Q: The target is a lipocalin-like domain-containing protein from a Bacteroidota bacterium.

Target sequence: MKTVRFLLMVVLAASFTSTVSAQKKVDPTGTWAYEASQAPYEYSTGDIVVAKEAKEFTVKMVLGEYEMEADKVDYEKNVLSFEIYIETETVEIELTVAKESMEGTASYSEGTIPITAKKKK

Starting nanobody, numbered sequentially: QVQLQESGGGLVQAGGSLRLSCAASGTTFSILYMGWYRQAPGKERELVAGIISTGRPKYADSVKGRFTISRDNAKNTVYLQMNSLKPEDTAVYYCAVKTFVSPRRLSLTAYWGQGTQVTVSS

Predicted structure:
């Protein structure tokens, strides 16, 4: 009984570590066209520009020709997160990044809405 | 201050067409939203059509398929092509824009035109 429990624990631990170490990082840099159809109409489409300077990511949201620098930018395990301050609101954005798309949410005082983006060439 | 110059209103027979224009000036910021509203006698002002800087339009149900909104970002000008006009379209048409006016305050400010009369005779 001890030998069987030990083998099960080793197999489980190996499975967890193998899954984590096999995860491929996607490069989030570039310009992404976002859509948030449930947002106020004026903010419902635009661009998200992700750059990397030294070891840190920066994010700008672009509405027309107006650019807003994001705060608290983080990128871990293919999840890009940042904050935008607009209309006296802090909007928390969290996006799962894939090769050609991002999907996630924008959260603020009135609730959470979906946001998607597609990479621009 | 943002100034709006509207043109293109007038009298037209039912089934006819008009094209409204509204040019915005007096700001260094990009104009994010431009739109057309109308108010008939005895009614509240209502949205007709709106368009954001990416070119994504929206329309009131009553004008969908008959009216087309467009904009020229280089000229800060919005257009409303009104086809298949009906007597029910008779109203004062107002241009409105929403834009940021200061880098210190990130909120949209609305500006309104004086209005232009559209009259559709039967």
């Amino acid at each position: 009984m001890k030998t069987v429990r030990f083998l099960l624990m080793v197999v489980l631990a190996a499975s967890f570590t193998s899954t984590v170490s096999a995860q491929k990082k996607v490069d989030p840099t570039g310009t992404w066209a976002y859509e948030a159809s449930q947002a106020p109409y004026e903010y419902s489409t635009g661009d998200i520009v992700v750059a990397k300077e030294a070891k840190e990511f920066t994010v700008k949201m672009v509405l027309g020709e107006y650019e807003m620098e994001a705060d608290k930018v983080d990128y871990e395990k293919n999840v890009l997160s940042f904050e935008i301050y607009i209309e006296t609101e802090t909007v928390e954005i969290e996006l799962t990044v894939a090769k050609e798309s991002m999907e996630g949410t924008a959260s603020y005082s009135e609730g959470t809405i979906p946001i998607t983006a597609k990479k621009k060439k | 201050q943002v100034q709006l110059q509207e043109s293109g209103g007038g009298l037209v027979q039912a089934g006819g067409s008009l094209r409204l224009s509204c040019a915005a000036s007096g700001t260094t910021f990009s104009i994010l939203y431009m739109g057309w509203y109308r108010q008939a006698p005895g009614k509240e002002r209502e949205l007709v059509a709106g368009i954001i800087s990416t070119g994504r339009p929206k329309y009131a149900d009553s004008v969908k398929g008959r009216f087309t909104i467009s904009r020229d970002n280089a000229k800060n000008t919005v257009y409303l092509q009104m086809n298949s006009l009906k007597p029910e379209d008779t109203a004062v048409y107002y241009c409105a824009v929403k834009t940021f006016v200061s880098p210190r305050r990130l909120s949209l400010t609305a500006y309104w035109g004086q209005g232009t009369q559209v009259t559709v005779s039967s």

A: All structures and binding outcomes here are predictions from modelled interfaces, not measurements.

Q: The first trial makes Y33L and S107K in the nanobody. What do the original residues touch, and how does it fare?

A: Tyr33 in CDR1 rests against the target's Tyr41 and Glu42, and Ser107 in CDR3 against its Glu87. The mutant ranks lower, so the start remains the working design. No reliable binding arrangement emerges, which leaves it unclear whether the lost ring or the long lysine is responsible.

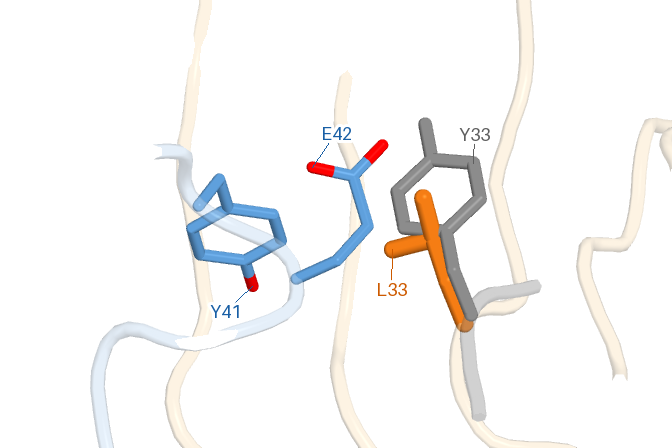
Y33L beside the target's Tyr41 and Glu42, with the old side chain gray, the new one orange and target residues blue. Only one of the repeated predictions is pictured each time, with dashes for its possible hydrogen bonds; the text goes by what most predictions agree on, which may be fewer bonds.

Q: What about S53Y with K58I, both in CDR2?

A: Ser53 hydrogen-bonds to the backbone of the target's Gly64, and Lys58 lies against its Tyr41. The ranking is about the same, and neither mutation is kept. Tyr53 trades the bond for packing on Gly64, while Ile58 still meets Tyr41, suggesting that this contact needs no charge.

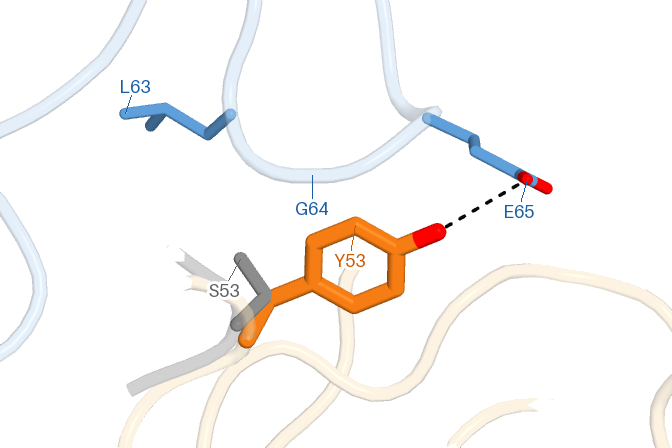
S53Y near the target's Leu63, Gly64 and Glu65.

Q: And K98R with L106V, in CDR3?

A: Lys98 forms a salt bridge with the target's Glu42. Leu106 packs against the target's Tyr66 and Ile86 and pairs backbone to backbone with Glu87. By the model, this variant is less likely to bind, and it is dropped. Its placement is too uncertain to read contacts from; valine may reach too little, or arginine may fit poorly.

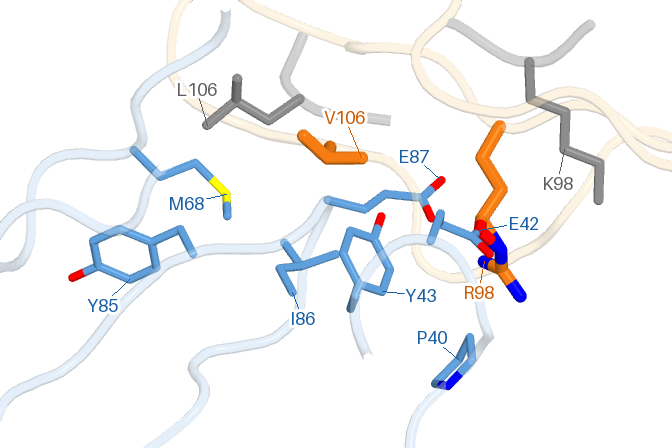
L106V and K98R with target residues including Glu42, Ile86 and Glu87.

Q: What does L32N do?

A: Leu32 in CDR1 touches the target's Glu42 and Leu63. The design ranks level with the start and is not adopted. Asn32 gives up Leu63 but hydrogen-bonds to the Glu42 backbone, perhaps an even exchange of nonpolar for polar contact.

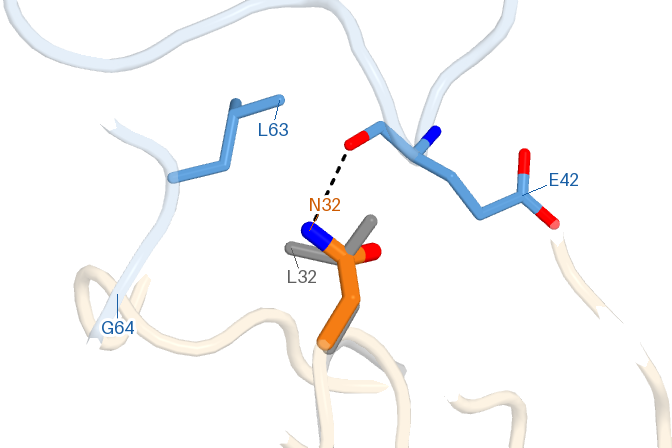
L32N near the target's Glu42, Leu63 and Gly64.

Q: How about T54N with P103K?

A: Thr54 in CDR2 hydrogen-bonds to the target's Thr45, and Pro103 in CDR3 only grazes its Tyr66. The pair ranks higher and enters the working design. Asn54 keeps the bond, Lys103 brushes Tyr66 and Met68, and the binder's Leu106 gains packing on the target's Tyr43. Removing proline might let CDR3 settle, and lysine might suit this acidic surface, but neither mutation can be credited alone.

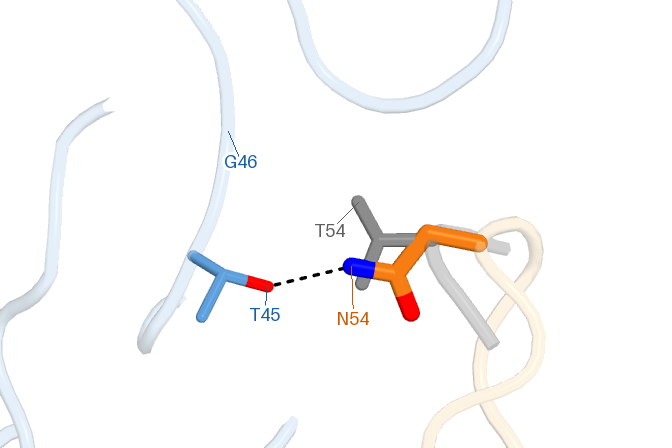
T54N beside the target's Thr45 and Gly46.

Q: What happens with S53H?

A: Ser53 now makes only slight contact with the target's Gly64. The ranking hardly moves, so serine stays. His53 packs on Gly64 and bonds to the target's Thr45 backbone, but the binder's Asn54 loses its own bond to Thr45, which may cancel the gain.

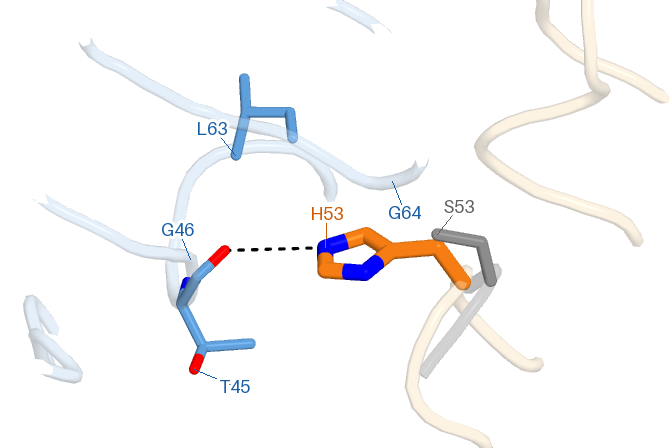
S53H among the target's Thr45, Gly46, Leu63 and Gly64.

Q: And I51V with L106Y?

A: Ile51 in CDR2 just skims the target's Tyr41. Leu106 nestles among the target's Tyr43, Leu63, Tyr66, Met68 and Ile86, with backbone bonds to Tyr43, Tyr85 and Glu87. This variant ranks far lower and is discarded. The model finds no convincing way to seat it. Tyrosine could be too bulky for that hydrophobic pocket, though I51V may contribute.

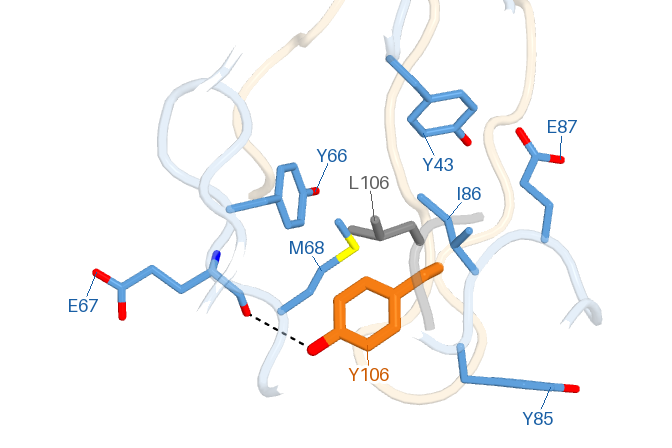
L106Y among target residues including Tyr43, Tyr66, Met68 and Ile86.

Q: What comes of Y33F with S107T?

A: Tyr33 packs on the target's Tyr41 and Glu42, while Ser107 now both touches and hydrogen-bonds to its Glu87. The model makes binding far less likely, and the pair is set aside. Phe33 retains both neighbors, but Thr107 scarcely reaches Glu87. The binder's Arg105 also loses packing on the target's Tyr85 and Glu87, and its Phe100 leaves Leu63, so the trouble may lie in CDR3.

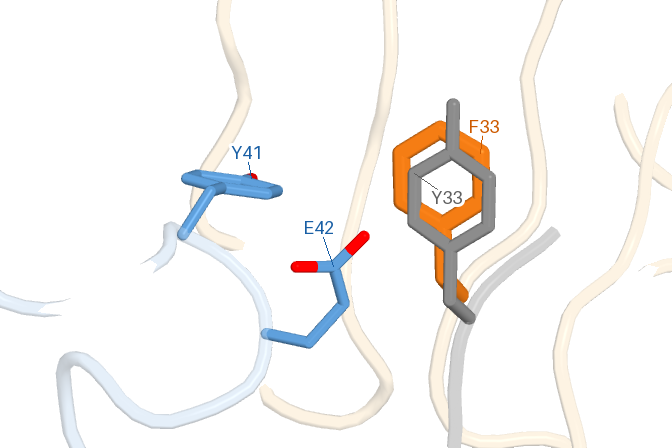
Y33F beside the target's Tyr41 and Glu42.

Q: What about Y33F alone?

A: It removes just the hydroxyl from the ring lying on the target's Tyr41 and Glu42. The result ranks higher and becomes the working design. The contacts are unchanged and do not explain the gain, though burying an unpaired hydroxyl can be costly. This points to S107T as the previous trial's problem, perhaps because its branched side chain disturbs the loop.

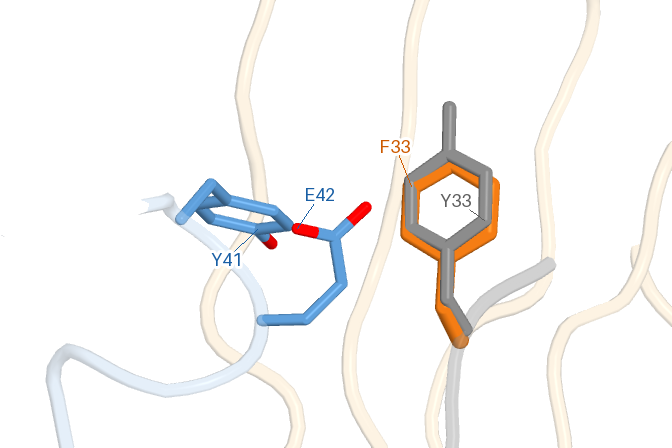
Y33F with the target's Tyr41 and Glu42.

Q: How do L32N and S53H fare together?

A: Leu32 sits against the target's Glu42 and Leu63, and Ser53 is at the edge of contact with its Gly64. The combination ranks far higher, and both are carried forward. Asn32 bonds to the Glu42 backbone. His53 bonds to the target's backbone at Thr45 and Gly64 and packs on Leu63 and Gly64, while the binder's Asn54 keeps its Thr45 bond. Each mutation was neutral in an earlier design, so they probably cooperate, with histidine taking over the Leu63 contact that leucine vacates.

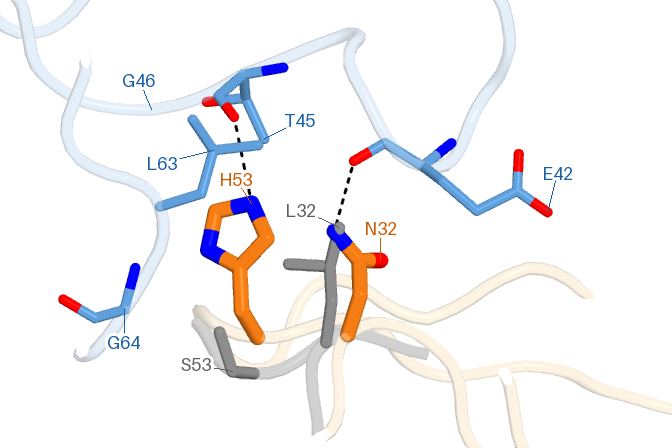
S53H and L32N with the target's Glu42, Thr45, Leu63 and Gly64.

Q: What does H53N do?

A: His53 spans the target's Thr45, Leu63 and Gly64. The mutant is much less likely to bind, by the model, so histidine stays. Asn53 only packs on Gly64, losing both backbone bonds and Leu63. It is presumably too short to bridge the two stretches of target.

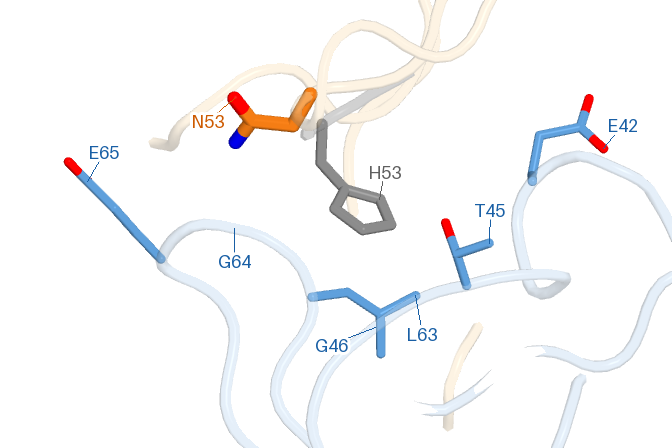
H53N near the target's Thr45, Leu63 and Gly64.

Q: And R56K?

A: Arg56 in CDR2 makes a salt bridge to the target's Glu35, packs on its Thr45 and has a backbone hydrogen bond with its Tyr41. The ranking is essentially unchanged, and arginine remains. Lys56 keeps the Tyr41 bond and packs there but loses Glu35 and Thr45, so the salt bridge seems to add little.

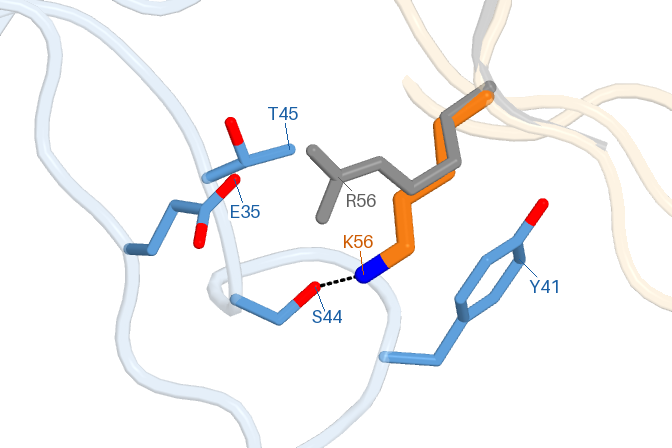
R56K near the target's Glu35, Tyr41, Ser44 and Thr45.

Q: What about G50L with I52V, in CDR2?

A: Gly50 bonds through its backbone to the target's Tyr41, and Ile52 packs on that tyrosine and Glu42. The pair falls far down the ranking and is not kept. Leu50 now presses on both target residues, while Val52 contacts only Tyr41. The binder's Asn32 loses Glu42 and its His53 loses the Thr45 bond, suggesting that added bulk shifts the interface, although both mutations could play a part.

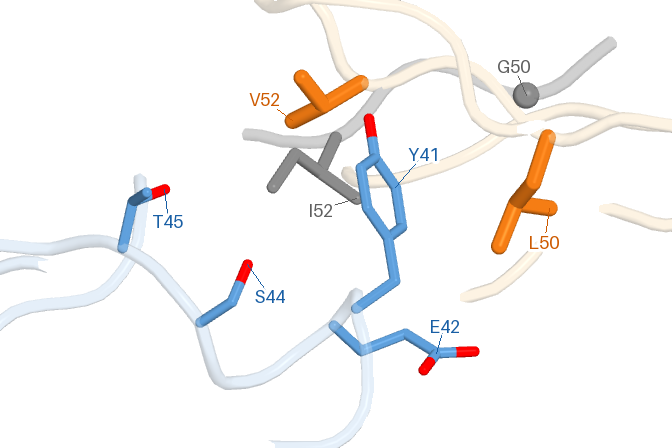
I52V and G50L with the target's Tyr41, Glu42, Ser44 and Thr45.

Q: How does N32Y with H53N turn out?

A: Asn32 bonds to the target's Glu42 backbone, and His53 links its Thr45, Leu63 and Gly64. The variant ranks lower, leaving the working design as it is. Tyr32 keeps the Glu42 bond and reaches Leu63 and Gly64, while Asn53 only brushes the target's Gly64 and Glu65. The drop is smaller than with H53N alone, so tyrosine may partly fill the space histidine leaves.

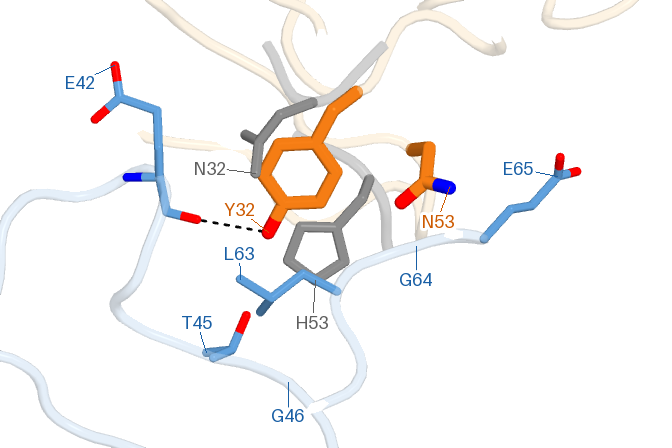
N32Y and H53N near the target's Glu42, Thr45, Leu63 and Gly64.

Q: And G50I?

A: Gly50 offers only its backbone bond to the target's Tyr41. By the model, binding becomes far less likely, and glycine is retained. Ile50 packs on Tyr41, but the bond goes, and the binder's Asn32 and Ile52 both lose the target's Glu42. As with leucine, a large side chain seems to take space the target's tyrosine needs.

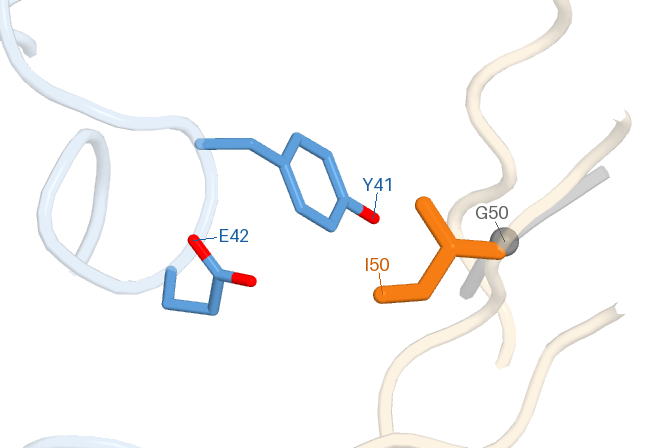
G50I beside the target's Tyr41 and Glu42.

Q: What happens with S107A?

A: Ser107 touches and hydrogen-bonds to the target's Glu87. The two designs rank about equally, so serine stays. Ala107 keeps the packing without the bond. Given the threonine and lysine variants, small size probably matters more here than a hydroxyl.

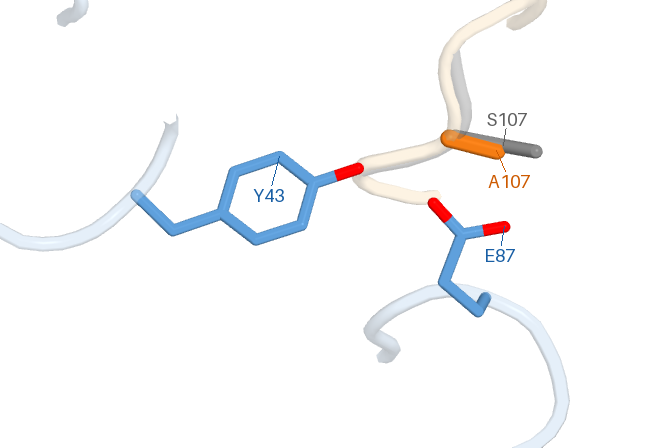
S107A near the target's Tyr43 and Glu87.

Q: What about N32F with K103P?

A: Asn32 packs on the target's Glu42 and bonds to its backbone, while Lys103 lightly touches its Tyr66, Glu67 and Met68. This one ranks lower and is passed over. Phe32 loses the bond and spreads onto the target's Leu63 and Gly64, and the binder's His53 loses Leu63 and its Thr45 bond. The two rings may compete for room, though restoring Pro103, which only grazes Met68, could also cost something.

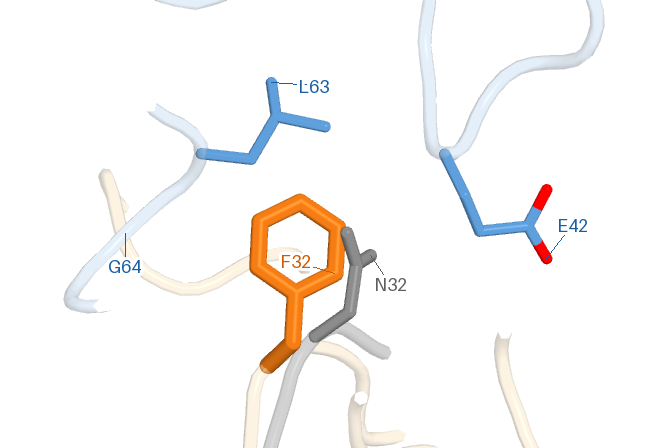
N32F near the target's Glu42, Leu63 and Gly64.

Q: And K58R?

A: Lys58 packs on the target's Tyr41 and shares a backbone hydrogen bond with it. There is no real change in rank, and lysine is kept. Arg58 makes the same contacts, which fits a tolerant position where isoleucine also packed.

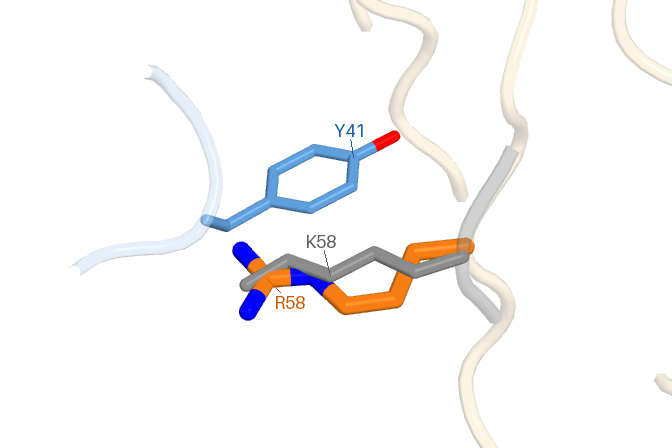
K58R beside the target's Tyr41.

Q: Which design is best overall?

A: The one carrying L32N, Y33F, S53H, T54N and P103K. It ranks far higher than the start, and its predicted interface is confident.

Final sequence: QVQLQESGGGLVQAGGSLRLSCAASGTTFSINFMGWYRQAPGKERELVAGIIHNGRPKYADSVKGRFTISRDNAKNTVYLQMNSLKPEDTAVYYCAVKTFVSKRRLSLTAYWGQGTQVTVSS

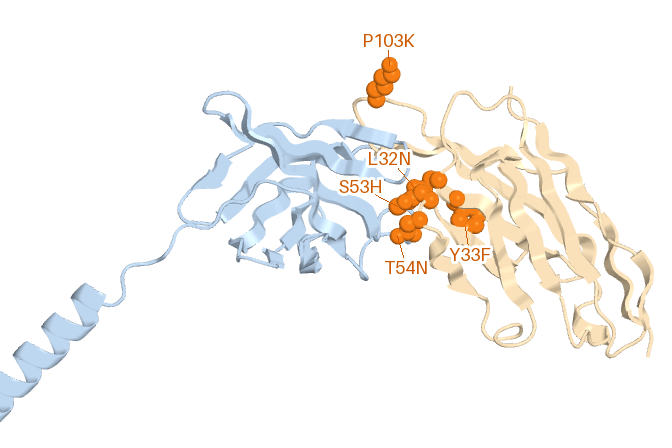
The whole final complex, with the target pale blue, the binder pale orange and side chains that differ from the start as orange spheres.

Q: What does this target want from a binder?

A: Around the target's Tyr41 and Glu42, the predictions favor phenylalanine at binder position 33 and glycine at 50, with Ile52 packing alongside and Lys98 supplying a salt bridge. They favor Asn32 and His53 as a pair, bonding to exposed target backbone at Glu42, Thr45 and Gly64 while histidine covers Leu63. Asn54 and Lys103 help when introduced together.

In CDR3, the favored design seats Leu106 among the target's Tyr43, Tyr66, Met68 and Ile86 and pairs its backbone with Tyr85 and Glu87, next to a small serine or alanine at 107. Binder positions 56 and 58 accept either lysine or arginine.

The predictions argue against bulk at 50, asparagine in place of His53 and threonine at 107. Aromatic rings at 32 and replacements for Lys98 or Leu106 also look unfavorable, though each appears only alongside another mutation.